The starting design is a nanobody directed at a bacterial protein containing a family 25 carbohydrate-binding module, and it lies across the target's strands and a neighbouring loop. Its structures and all effects on binding are model predictions, untested by any assay.

Target sequence: MATVSFSSDWSHQQNGDIRSGERMRIEYATERLPHHRAERYGQRAWSILVHLRFHPSLQGGTGDVSSGACEVDVPANTSQIELWFHNTDHTGGSSWDSRYGQNYWLDVKTAG

Starting nanobody: EVQLVESGGGLVQAGGSLRLSCVASGITIKNYVLAWYRQPPGNERDWVATIIFSKTYYADSVKGRFTVSRDNAKNTLYLQMNSLEPEDTATYYCWDYHDRIWGQGTLVTVSS

Co-folded model of the target and the binder:
Amino acid sequence: MATVSFSSDWSHQQNGDIRSGERMRIEYATERLPHHRAERYGQRAWSILVHLRFHPSLQGGTGDVSSGACEVDVPANTSQIELWFHNTDHTGGSSWDSRYGQNYWLDVKTAG
Amino acid sequence: EVQLVESGGGLVQAGGSLRLSCVASGITIKNYVLAWYRQPPGNERDWVATIIFSKTYYADSVKGRFTVSRDNAKNTLYLQMNSLEPEDTATYYCWDYHDRIWGQGTLVTVSS
Repeated sequence: MATVSFSSDWSHQQNGDIRSGERMRIEYATERLPHHRAERYGQRAWSILVHLRFHPSLQGGTGDVSSGACEVDVPANTSQIELWFHNTDHTGGSSWDSRYGQNYWLDVKTAG
Repeated sequence: EVQLVESGGGLVQAGGSLRLSCVASGITIKNYVLAWYRQPPGNERDWVATIIFSKTYYADSVKGRFTVSRDNAKNTLYLQMNSLEPEDTATYYCWDYHDRIWGQGTLVTVSS
């Protein structure tokens, strides 16, 4: 399973080929988005989400990386993945990790 | 091209109900993070509700009265508004976190 790791030093690295029709793993250092850390009744009340757009279909995907990682399906006929992150305290406040709107772009190989 | 079109607004008496719709085109909303915002006359746009996967989140002022949901088959986001109050009067907008676009809005007027 291919893994893309977004590290606290603001770099990212890919291990393995991402392939259409397969799953991939996204690892995310949560200190990249340190804001909006709400707590209610001693419990976590925040999330960090990865948003994905699969090209050329323009299908969307979402993963929850609040624990530091998630797995997502890569649809068939995908040749590139565009992705970015945001956090929320579940009250409408958000910060974004999107490279100033450029987002992150990953190449996808065909299965098989 | 991605478009969001709200409908279902109108004039309703206090205590009444309305269901707003936001129909998406150019995307399949199944895995999208979507939200409702509202802009009261003469005021800034306020967050109302967000849907993330199967989880929903609400502003305190609407919790218990409003329900956000989606129908993937119709590619539509809904806002069910019950027990409406004059303070709910606003133009209601849907928001797409993936494409970072707004709909054109639908006006809700709640009379006493």

Numbering is sequential along each chain. The binder's CDR1 meets target Gly60, Thr62 and His51, its CDR2 touches Leu49, Thr62 and His90, and its framework residue Trp47 covers the loop from His90 to Gly92. CDR3 reaches target residues including His51, Arg53, His86 and Trp96. Every mutation is in the binder.

Trial 1 puts leucine in place of Thr50, which has no stable target contact, and tryptophan in place of Arg100, which hydrogen-bonds to target Asn103. The pair is predicted to help binding and becomes the working design. Leu50 lies against target His90 and Trp100 against Trp96. Added nonpolar burial probably explains the gain, though neither mutation is tested alone.

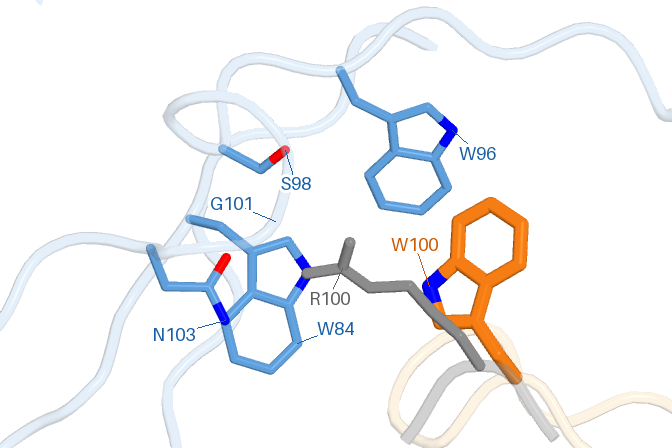
Tryptophan in place of Arg100 near target Trp96 and Asn103, with the old side chain gray, the new one orange and target residues blue. In every panel, a dashed line is a polar contact in that particular model; some don't hold up in repeat predictions, and the text doesn't count them.

Trial 2 puts isoleucine in place of Leu50, beside target His90, and glycine in place of Tyr97, which rests on target His86 and Trp96. The computed verdict is a large loss. No reliable binding position emerges; removing an entire aromatic side chain is the likelier cause, but isoleucine may contribute.

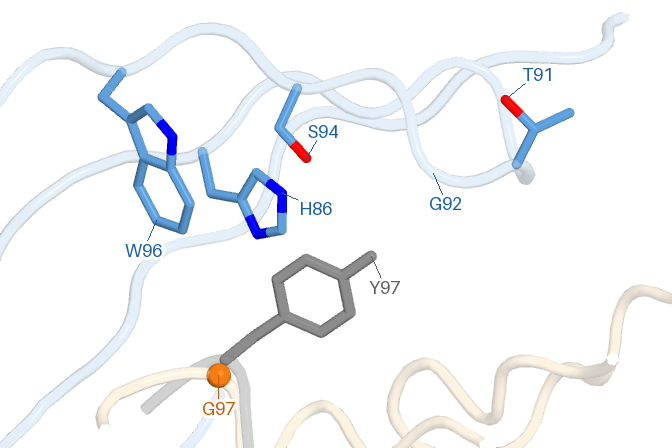
Glycine in place of Tyr97, overlaid on the earlier pose, near target His86 and Trp96.

Trial 3 introduces threonine in place of both Tyr57, which touches target His90, and Tyr97, the partner of His86 and Trp96. Predicted binding is far worse than that of the working design. The placement becomes uncertain, plausibly because short threonines cannot cover what the rings did.

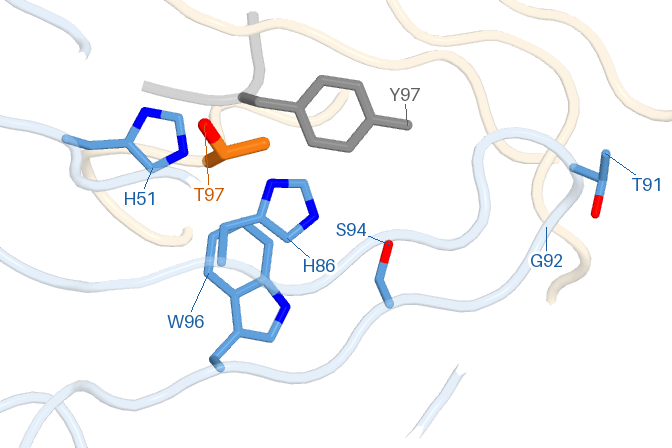
Threonine in place of Tyr97 near target His86 and Trp96.

Trial 4 evaluates tyrosine in place of Phe53, against target Thr62, and serine in place of Trp100, against Trp96. The pair greatly hurts modelled binding. No dependable complex forms. Serine gives up a broad ring surface and tyrosine's hydroxyl may fit poorly, so either could be responsible.

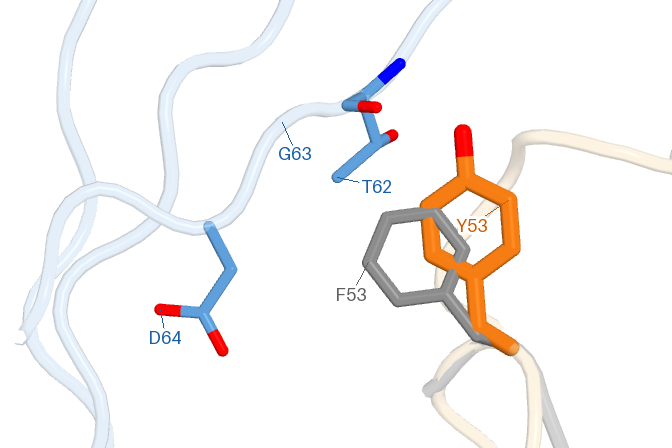
Tyrosine in place of Phe53, overlaid on the earlier pose, near target Thr62 and Gly63.

Trial 5 tests only leucine in place of Tyr97, which spans target His86 and Trp96. This seems, in the model, to hurt binding. Leu97 keeps Trp96 but loses His86, suggesting that the site needs the reach and flat face of a ring as well as nonpolar character.

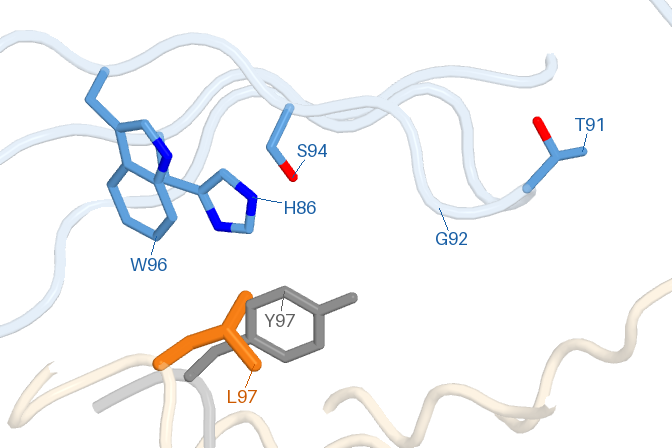
Leucine in place of Tyr97 near target His86 and Trp96.

Trial 6 places serine at two positions, in place of Asn31, whose backbone hydrogen-bonds to target Thr62, and of Tyr57, beside His90. The prediction is a large loss. The binding position is unresolved. Serine can in principle keep a backbone bond, so suspicion falls more on the missing Tyr57 ring.

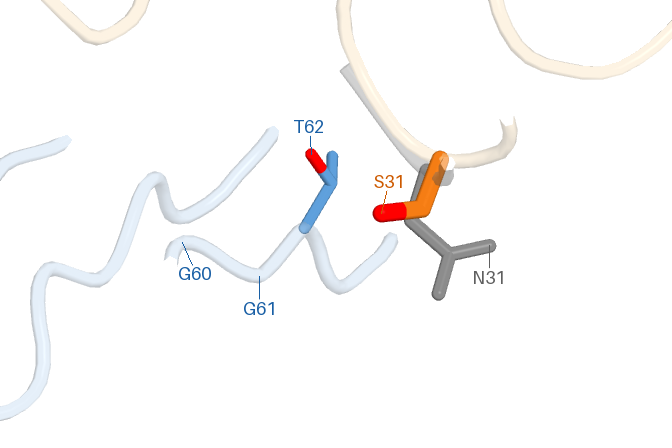
Serine in place of Asn31 near target Gly60, Gly61 and Thr62.

Trial 7 uses histidine in place of both Tyr32, which lies over target Gly60, and Asp99, which forms a salt bridge with Arg53. Computed binding falls far below that of the working design. No trustworthy pose remains, perhaps because of the smaller ring, the lost negative charge or both.

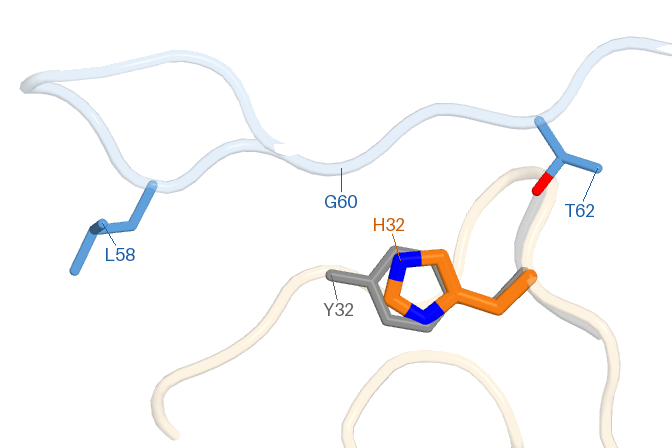
Histidine in place of Tyr32, overlaid on the earlier pose, near target Leu58 and Gly60.

Trial 8 evaluates asparagine in place of both Tyr32, over target Gly60, and His98. That histidine touches and hydrogen-bonds to target His51 and Gly61, while its backbone bonds to Arg53. The pair is predicted to hurt binding severely. The nanobody has no clear placement. Glycine leaves the target backbone exposed for a flat ring to cover, so losing Tyr32 may be costly, although this trial cannot separate the mutations.

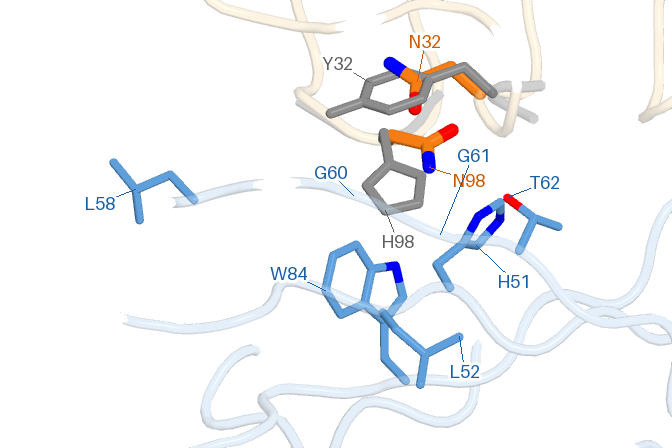
Asparagine in place of Tyr32 and His98, overlaid on the earlier pose, near target His51, Gly60 and Gly61.

Trial 9 puts leucine in place of Ile27, which makes no lasting target contact. It appears neutral for predicted binding and is not kept. Leu27 also stays clear of the target, which probably explains the lack of effect.

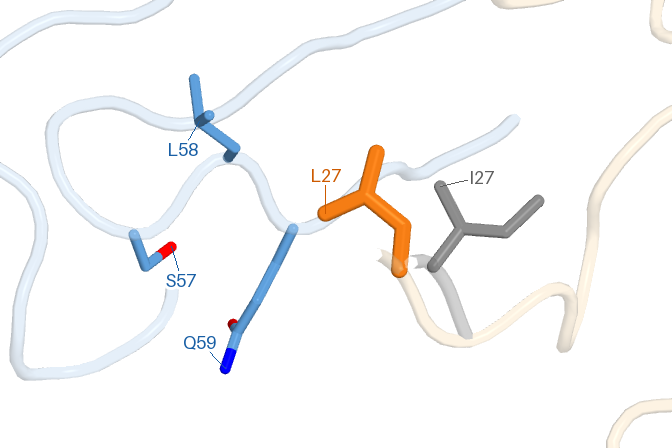
Leucine in place of Ile27 near target Leu58 and Gln59.

Trial 10 tests arginine in place of Leu50, the neighbour of target His90. The modelled result is a large loss. No reliable pose is found, and a long, charged side chain probably cannot be accommodated where leucine fits against the loop.

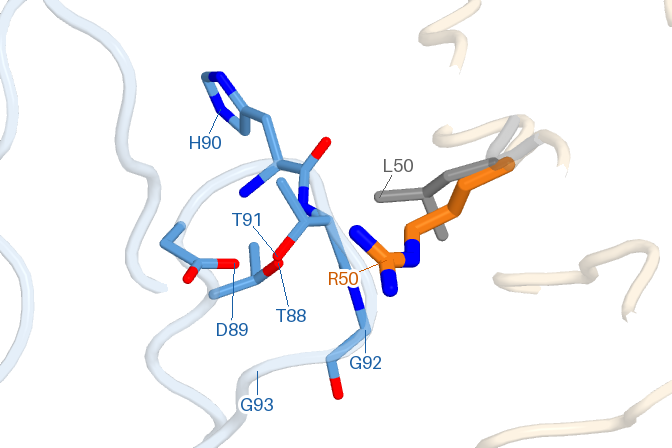
Arginine in place of Leu50, overlaid on the earlier pose, near target His90 and Thr91.

Trial 11 puts isoleucine in place of His98, which contacts target His51, Gly61 and Arg53. Predicted binding is better than that of the working design, and the mutation is retained. Ile98 gives up the side-chain hydrogen bonds but fits against target His51, Gly60 and Gly61, keeping the backbone bond to Arg53. Binder Thr28 gains a backbone hydrogen bond to target Gln59, and binder Val33 reaches Thr62. A more compact residue may let CDR1 settle closer.

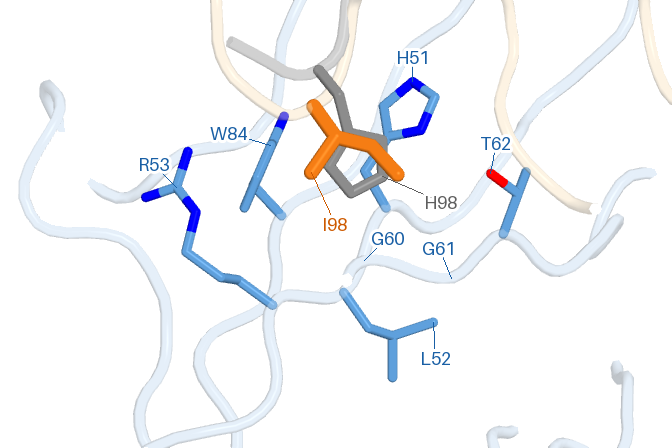
Isoleucine in place of His98 near target His51, Arg53, Gly60 and Gly61.

Trial 12 evaluates tyrosine in place of both Asn31, backbone-bonded to target Thr62, and Phe53, which now touches Thr62 and Gly63. The pair greatly hurts computed binding. The arrangement becomes uncertain, possibly through crowding around Thr62. Tyr53 has now appeared in two large losses, but never alone.

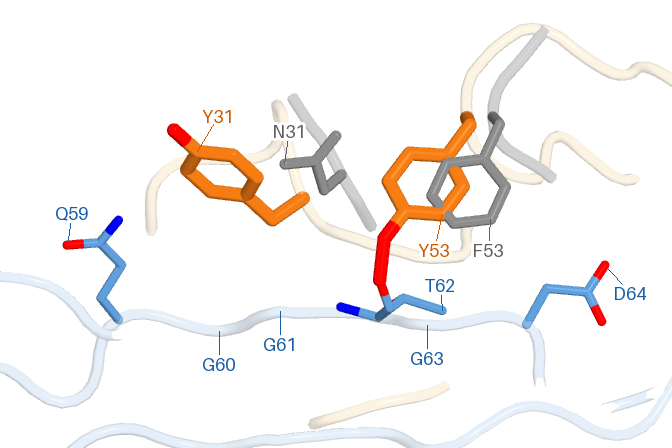
Tyrosine in place of Asn31 and Phe53 near target Gly61, Thr62 and Gly63.

Trial 13 returns to leucine in place of Ile27, which now grazes target Leu58 and Gln59. The model indicates that it hurts binding. Leu27 holds no stable contact, and losing that light touch may explain the difference from trial 9.

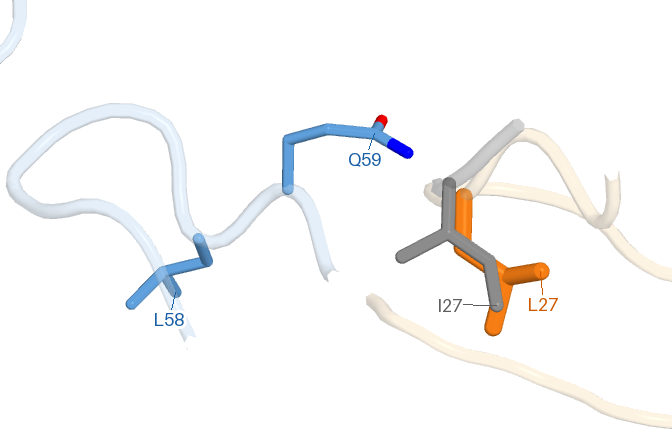
Leucine in place of Ile27 beside target Leu58 and Gln59.

Trial 14 combines leucine in place of Ile27, at the edge of target Leu58 and Gln59, with asparagine in place of Ile98, which contacts His51, Gly60, Gly61 and Arg53. The predicted verdict is a gain, and both mutations are carried forward. Asn98 hydrogen-bonds to target His51, Thr62 and the Gly61 backbone, while still touching His51 and bonding to Arg53 through its own backbone. Leu27 now rests on target Leu58 and Gln59. Binder Tyr32 gains a hydrogen bond to Gln59 and binder Trp100 touches Trp84, while Val33 loses Thr62.

This variant differs from trial 13 only at position 98, so asparagine is favored there alongside Leu27, probably for being both compact and polar. That also points toward the loss of Tyr32 as the problem in trial 8.

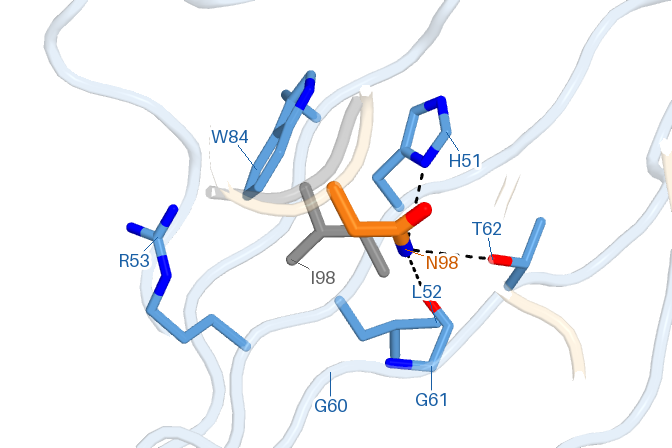
Asparagine in place of Ile98 near target His51, Gly61 and Thr62.

Trial 15 puts leucine in place of Thr28, whose backbone hydrogen-bonds to target Gln59. Modelled binding is better than that of the working design, and the mutation is kept. Leu28 makes the same bond and nothing new, so the contacts do not explain the gain.

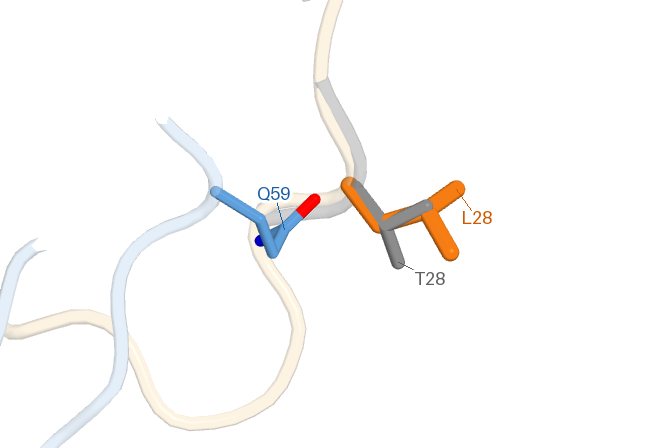
Leucine in place of Thr28 near target Gln59.

Trial 16 evaluates serine in place of Tyr97, still against target His86 and Trp96. It is predicted to hurt binding severely. No dependable pose remains. As the only mutation, it supports the inference that a small residue leaves this aromatic patch uncovered.

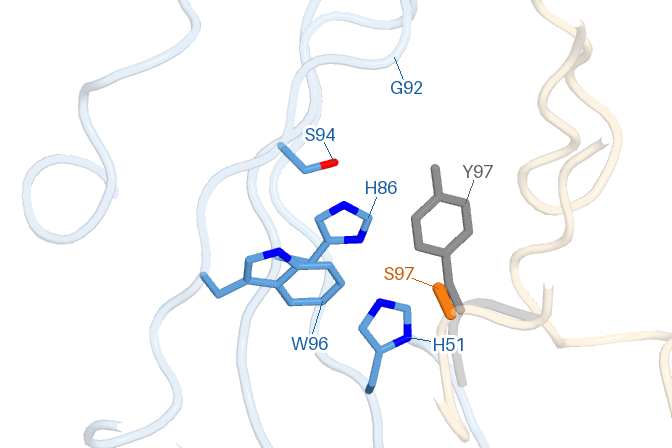
Serine in place of Tyr97 near target His86 and Trp96.

The best design is that of trial 15, carrying Leu27, Leu28, Leu50, Asn98 and Trp100. It is predicted to bind far better than the start, with a confidently modelled interface.

Final nanobody: EVQLVESGGGLVQAGGSLRLSCVASGLLIKNYVLAWYRQPPGNERDWVALIIFSKTYYADSVKGRFTVSRDNAKNTLYLQMNSLEPEDTATYYCWDYNDWIWGQGTLVTVSS

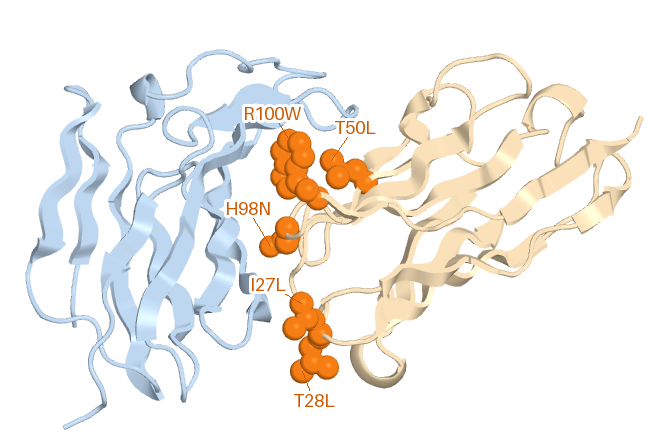
The final complex, with the target pale blue, the binder pale orange and side chains that differ from the start as orange spheres.

The predictions favor a binder that covers this target's exposed rings and backbone with aromatic and nonpolar side chains. The clearest preference is for binder Tyr97 across target His86 and Trp96, where leucine is worse and serine far worse. Binder Trp100 adds to the cover on Trp96, while Trp47, Leu50 and Tyr57 surround target His90. At binder position 98, a compact residue is favored, with asparagine hydrogen-bonding to target His51, Gly61 and Thr62. Binder Leu27, Leu28, Asn31, Tyr32 and Phe53 follow the target strand from Leu58 to Gly63, although Leu27 engages only alongside Asn98.

The predictions argue against small residues at binder position 97 and arginine at 50. They also discourage shrinking Tyr32, Tyr57 or Trp100, replacing Asp99, or putting tyrosine at 53, though that evidence comes only from paired mutations and the Asp99 salt bridge is not among the final contacts.